Mutating a minibinder against an elongation factor Tu-like protein

The binder covers a patch of strands and neighboring loops on an elongation factor Tu-like protein from Propionibacteriales, or possibly one domain of it. This surface mixes hydrophobic side chains with charged and polar ones. Every structure and outcome here is computed rather than measured.

Target sequence: MTSMGKFIFEIRDAFDPLDGYEGDVTLAGVRVDYDGDSLAVGDTLLVPVSGGRTVRSTVAQFPLTSFTDRDLRAISVVGVTAADVLIGSRAERATD

Starting binder, 93 residues: GKFILTFELSPEMQKLHKEAANNPSKQKFIQRMLKVAAKEFVRKELGLDPSDFIFRSYVDFSKKGKAPHLFPVEVEAKSKKAGLDFIKKLKEQ

The two are predicted to dock like this:
Amino acid sequence: MTSMGKFIFEIRDAFDPLDGYEGDVTLAGVRVDYDGDSLAVGDTLLVPVSGGRTVRSTVAQFPLTSFTDRDLRAISVVGVTAADVLIGSRAERATD
Amino acid sequence: GKFILTFELSPEMQKLHKEAANNPSKQKFIQRMLKVAAKEFVRKELGLDPSDFIFRSYVDFSKKGKAPHLFPVEVEAKSKKAGLDFIKKLKEQ
């Protein structure tokens, strides 16, 4: 029933959301592995943070959807702030 | 050494660029995304470590006279070795 597949996103930068956009942080990075449906608003993205923890964030908006040559994406999420995000880490879509 | 990488922006990014003229938030977003793209080129295409370089975006956000299709990112090597490696890898492209 759910067609949620693997989505792995390597975070290259994290910064405040664009004015007027939803979310607590903009995650800039690259898709490194994915299968099935594209990531969607409302999906849960597991974001590594300092202290060895992983936070469940919610995809709120896509500030950038077409930067096609590089698999580059910008994803605005709720539930984590720029200060907590580990640059270089991998965020994964939760499949539960 | 200093080098210039240029990137063709998607229609979506070109629209954001037009909207950015009086919008510092969009300016910052475009500049940061272009630097990410340049770092990914250095990492993925050149096989070099982006931390050996300084990346600066010089995007012009004025609306006067220009509809640029290519957007520059300056790449400055932190060492002579990094600069020579950059040139070598570019020639292999």

The binder meets the target with two helices and a loop. On its second helix, Phe29 lies against target Phe15, Leu18, Pro63, Leu64 and Ala74, while Arg32 and Glu40 pair with target Asp13 and Arg12. Each candidate is compared with the parent sequence, the best design so far. All mutations are in the binder.

The first candidate changes serine 10 to asparagine and leucine 16 to isoleucine, for a predicted gain in affinity. Loop residue Asn10 keeps the hydrogen bond to the backbone of target Ser66, but now rests against Phe67 instead of Ser66. Ile16, in the first helix, grazes target Leu18 as well as Pro63. Nearby, binder Phe29 picks up target Thr26. The fit may be snugger, though neither mutation can be credited alone. Both enter the parent sequence.

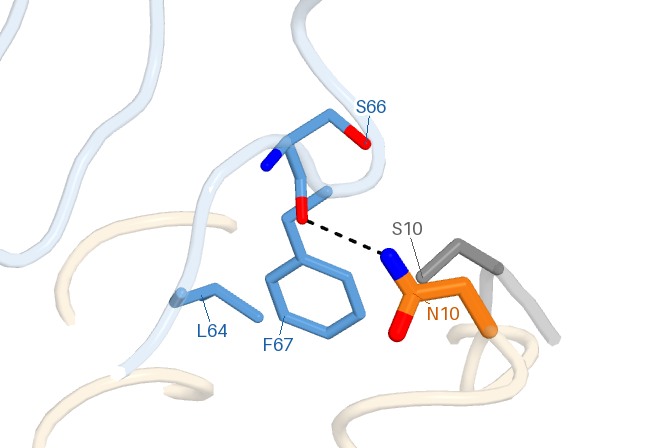
Serine 10 to asparagine beside target Leu64, Ser66 and Phe67, with the old side chain gray, the new one orange and target residues blue. The close-ups each come from a single predicted structure, whose polar contacts are dashed; some don't hold up in repeat predictions, and the text doesn't count them.

Mutating leucine 9 to phenylalanine leaves the modelled complex about as stable as before. Either side chain leans on target Phe67 from the loop, and the larger ring finds no new partner. The parent keeps leucine.

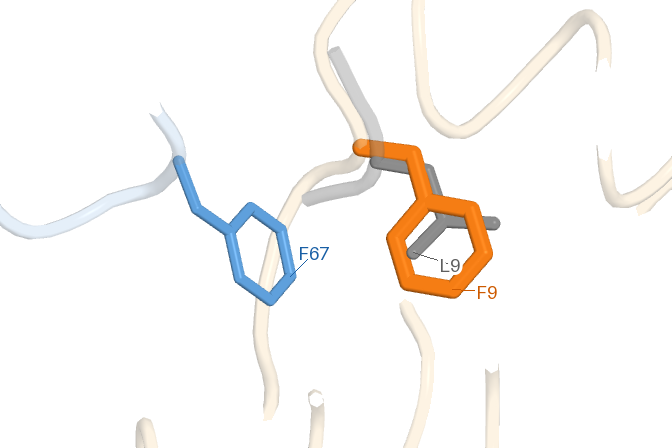
Leucine 9 to phenylalanine beside target Phe67.

With methionine 13 to phenylalanine and arginine 32 to tryptophan, the binder is predicted to bind far less tightly. Phe13, in the first helix, retains contact with target Leu64 and Phe67. Trp32 still meets target Phe15 but, being uncharged, loses the salt bridge to Asp13. That loss is a plausible cause, although the rigid ring at position 13 may contribute. The pair is dropped.

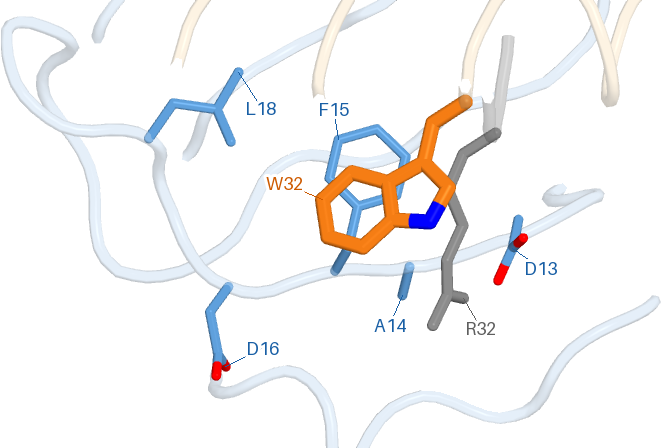
Arginine 32 to tryptophan among target Asp13, Phe15 and their neighbors.

Arginine 43 to glutamate, together with histidine 69 to tyrosine, gives a predicted loss of affinity. On the second helix, Glu43 replaces a like-charge approach to target Arg12 with a salt bridge, while loop position 69 has no lasting target contact in either form. The new pairing looks attractive, but binder Glu40 stops resting against Arg12 and Phe29 loses target Thr26, which may outweigh it. Neither mutation is kept.

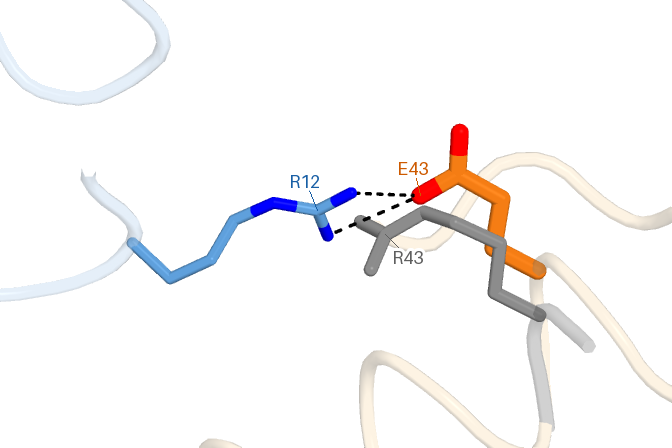
Arginine 43 to glutamate beside target Arg12.

Changing arginine 32 to histidine and lysine 44 to isoleucine greatly destabilizes the modelled complex. His32 keeps target Phe15 but offers Asp13 only a hydrogen bond. Ile44, farther along the helix, gives up lysine's salt bridge to target Asp69 and lies against Arg70. Removing both ion pairs probably explains the result, though their shares are unknown. The parent stands.

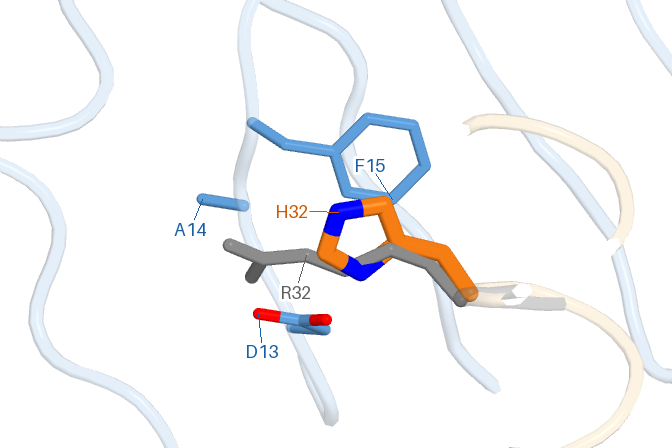
Arginine 32 to histidine beside target Asp13, Ala14 and Phe15.

The candidate carrying glutamate 8 to alanine and arginine 43 to glutamine is expected to bind much more weakly than the parent. Position 8, on the first strand, only brushes target Phe67 and Thr68 either way. Gln43 forms a hydrogen bond to target Arg12, and binder Phe29 again loses target Thr26. Once more, relieving the apparent repulsion brings no benefit, and the contacts do not explain so large a fall. Both mutations are discarded.

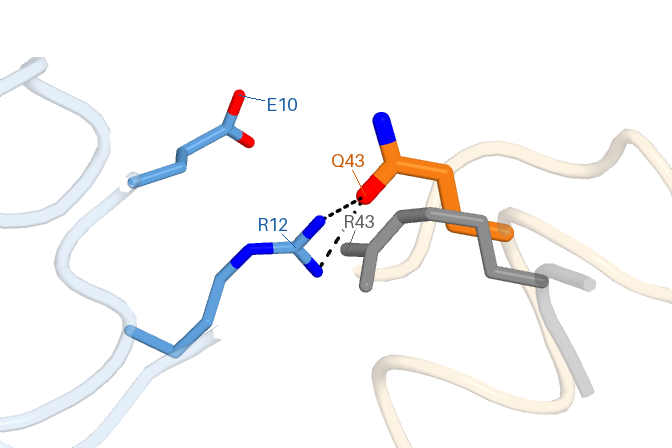
Arginine 43 to glutamine near target Glu10 and Arg12.

Lysine 28 to asparagine raises predicted affinity. At the edge of the interface on the second helix, lysine skims target Phe15 and Asp16, whereas the shorter, neutral asparagine skims only Phe15. No new contact accounts for the gain. Asn28 joins the parent sequence.

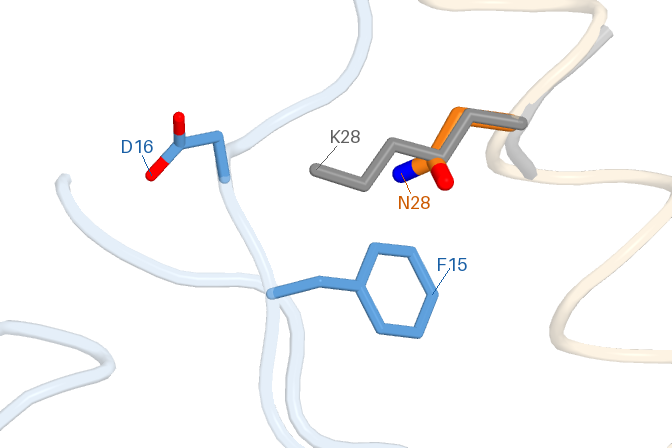
Lysine 28 to asparagine near target Phe15 and Asp16.

Threonine 6 to glycine with glutamate 8 to proline leaves computed stability essentially unchanged. Strand position 6 makes no sustained target contact. Pro8 exchanges glutamate's faint touch on target Phe67 for firmer contact with Thr68, which binder Phe7 also reaches. These additions seem to count for little, and the parent is retained.

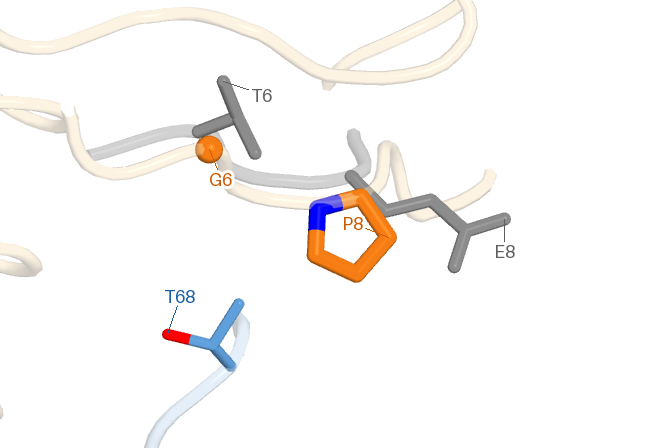
Glutamate 8 to proline and threonine 6 to glycine, with target Thr68.

Pairing glutamate 8 to proline with serine 57 to alanine gives a complex predicted to be about as tight as the parent's. Binder Pro8 and Phe7 again meet target Thr68, while position 57, on the second strand, stays out of the interface. Neither mutation is adopted.

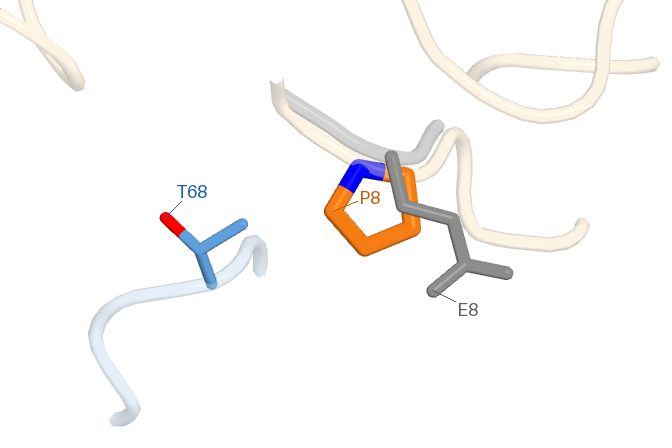
Glutamate 8 to proline beside target Thr68.

Methionine 33 to serine causes a large loss of predicted affinity. From the middle of the second helix, methionine reaches target Ala28, Leu64, Leu72 and Ala74. Serine only grazes target Leu64 and Phe67. A short polar side chain presumably leaves this hydrophobic hollow unfilled, and since the mutation is made alone, the loss belongs to it. Met33 stays.

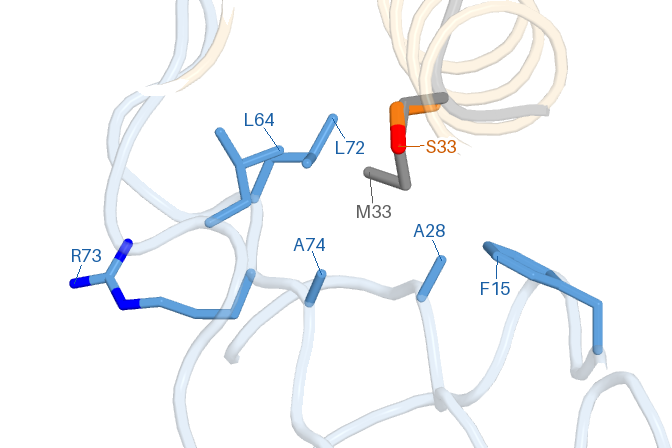
Methionine 33 to serine among target Ala28, Leu64, Leu72 and Ala74.

Mutating valine 36 to tyrosine sharply destabilizes the predicted complex. One helical turn from Met33, tyrosine keeps valine's contacts with target Arg12 and Leu72 and adds a hydrogen bond to Asp13. However, binder Ser25 loses its hydrogen bond to the backbone of target Pro17, Phe29 loses target Thr26, and Met33 loses target Ala74. The bulky ring probably disturbs the seating of the helix. Val36 stays.

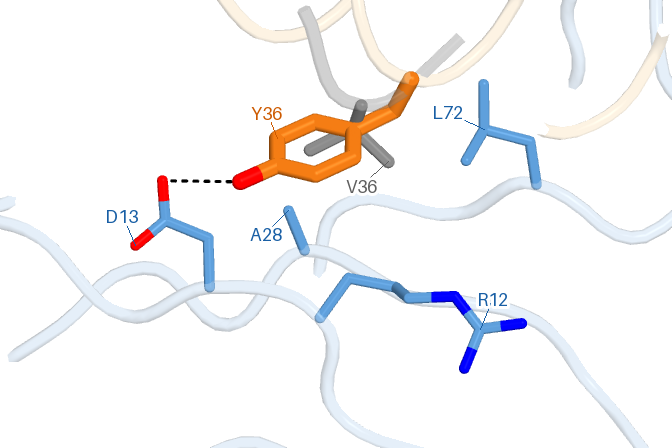
Valine 36 to tyrosine among target Arg12, Asp13, Ala28 and Leu72.

With glutamate 8 to proline alone, the binder is expected to hold about as tightly as the parent. Here proline makes only glancing contact with target Phe67 and Thr68, and binder Phe7 again gains Thr68. This agrees with the earlier proline candidates, and the parent is unchanged.

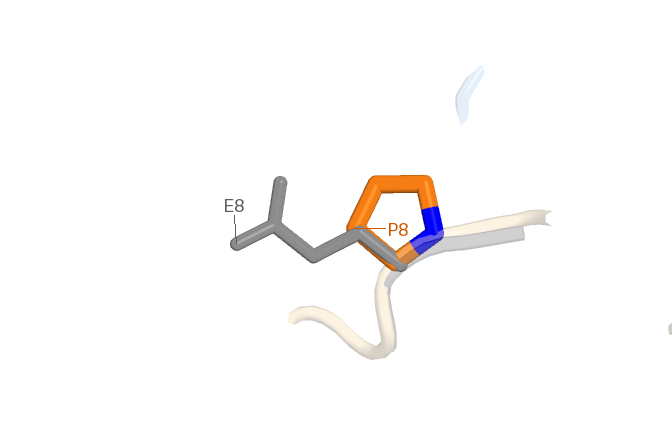
Glutamate 8 to proline, with no target residue near enough to draw.

Glutamate 12 to leucine with arginine 43 to asparagine lowers predicted affinity steeply. In the first helix, Glu12 hydrogen bonds to both the side chain and backbone of target Thr65. Leucine can do neither and keeps only the contact with Leu64. Asn43 scarcely reaches target Arg12, and binder Glu40 no longer lies against that residue. Either mutation could be responsible, and both are dropped.

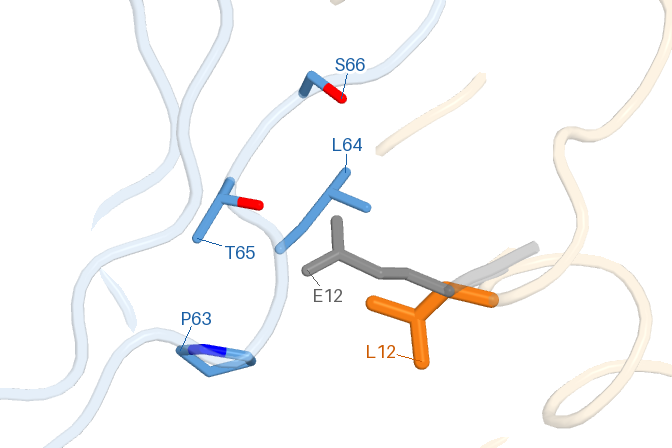
Glutamate 12 to leucine beside target Pro63, Leu64, Thr65 and Ser66.

Tyrosine 58 to glutamate with lysine 64 to proline has little effect on modelled stability. Neither the strand position nor the loop position engages the target before or after, which probably explains the tolerance. The parent remains.

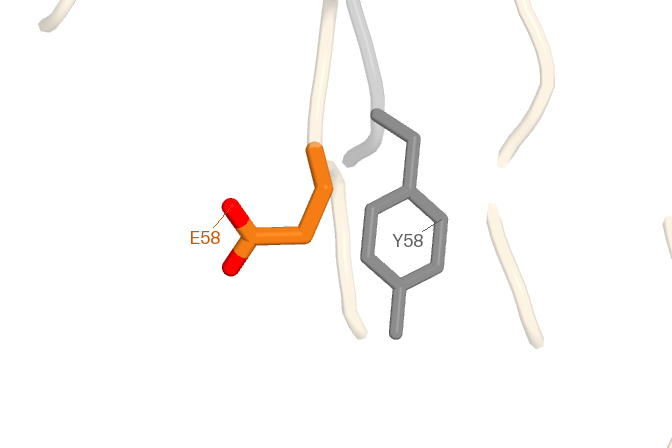
Tyrosine 58 to glutamate, with no target residue close enough to show.

The lysine 66 to aspartate candidate is predicted to bind about as well as the parent. The charge reversal falls in a loop without persistent target contact, and it is not carried forward.

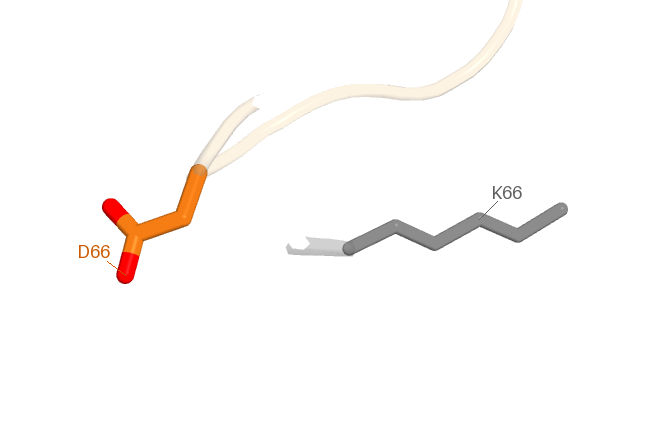
Lysine 66 to aspartate, with the old binder laid onto the new pose and no target residue within drawing range.

Glutamate 8 to lysine with glutamate 40 to tyrosine leaves predicted affinity level. Position 8 still just brushes target Phe67. Tyr40 gives up the salt bridge to target Arg12, keeps Val30, and gains Leu72 and a hydrogen bond to Asp69, while binder Met33 loses target Leu72. The new contacts may offset the lost ones. The parent is kept.

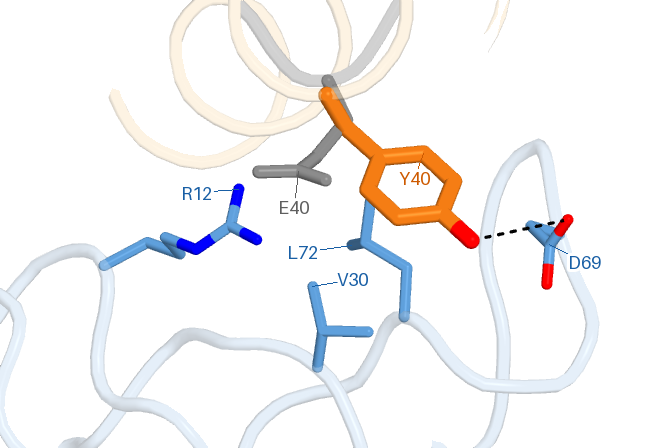
Glutamate 40 to tyrosine among target Arg12, Val30, Asp69 and Leu72.

The best design overall carries serine 10 to asparagine, leucine 16 to isoleucine and lysine 28 to asparagine. It is predicted to bind better than the start, with a confidently modelled interface.

Final binder: GKFILTFELNPEMQKIHKEAANNPSKQNFIQRMLKVAAKEFVRKELGLDPSDFIFRSYVDFSKKGKAPHLFPVEVEAKSKKAGLDFIKKLKEQ

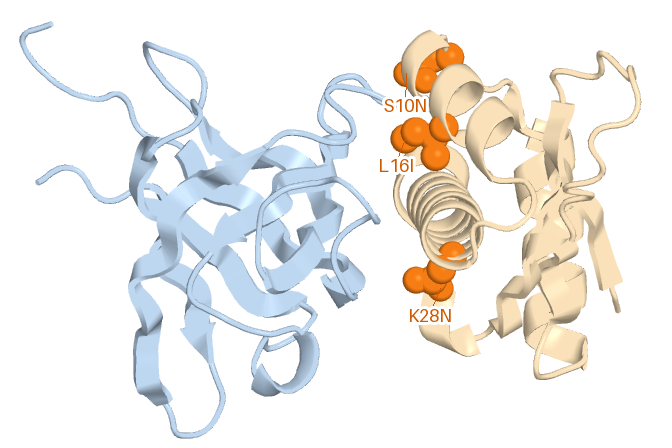
The final complex, with the target pale blue, the binder pale orange and side chains that differ from the start as orange spheres.

The predictions favor a binder that fills this target's hydrophobic patch without crowding it. The clearest preferences are a long nonpolar side chain at binder position 33 and a compact one at 36, where serine and tyrosine, respectively, are very costly. Binder Phe29, never varied, spreads across the same patch, while Leu9, Met13, Leu34 and Ala37 surround target Phe67.

Around this core, the predictions favor asparagine at binder position 28 and Asn10 together with Ile16. They also support keeping binder Arg32 and Lys44 opposite target Asp13 and Asp69, and binder Glu12 opposite target Thr65, though this evidence comes from paired mutations. Binder Arg43 is worth keeping despite its like-charged neighbor, since every candidate replacing it fares worse, always alongside another mutation. Position 9 accepts phenylalanine, position 8 proline or lysine, and position 40 tyrosine, at least with Lys8. The changes to avoid are those that empty the hydrophobic hollow, strip charged partners from the target's aspartates, or add a polar contact at the expense of the surrounding fit.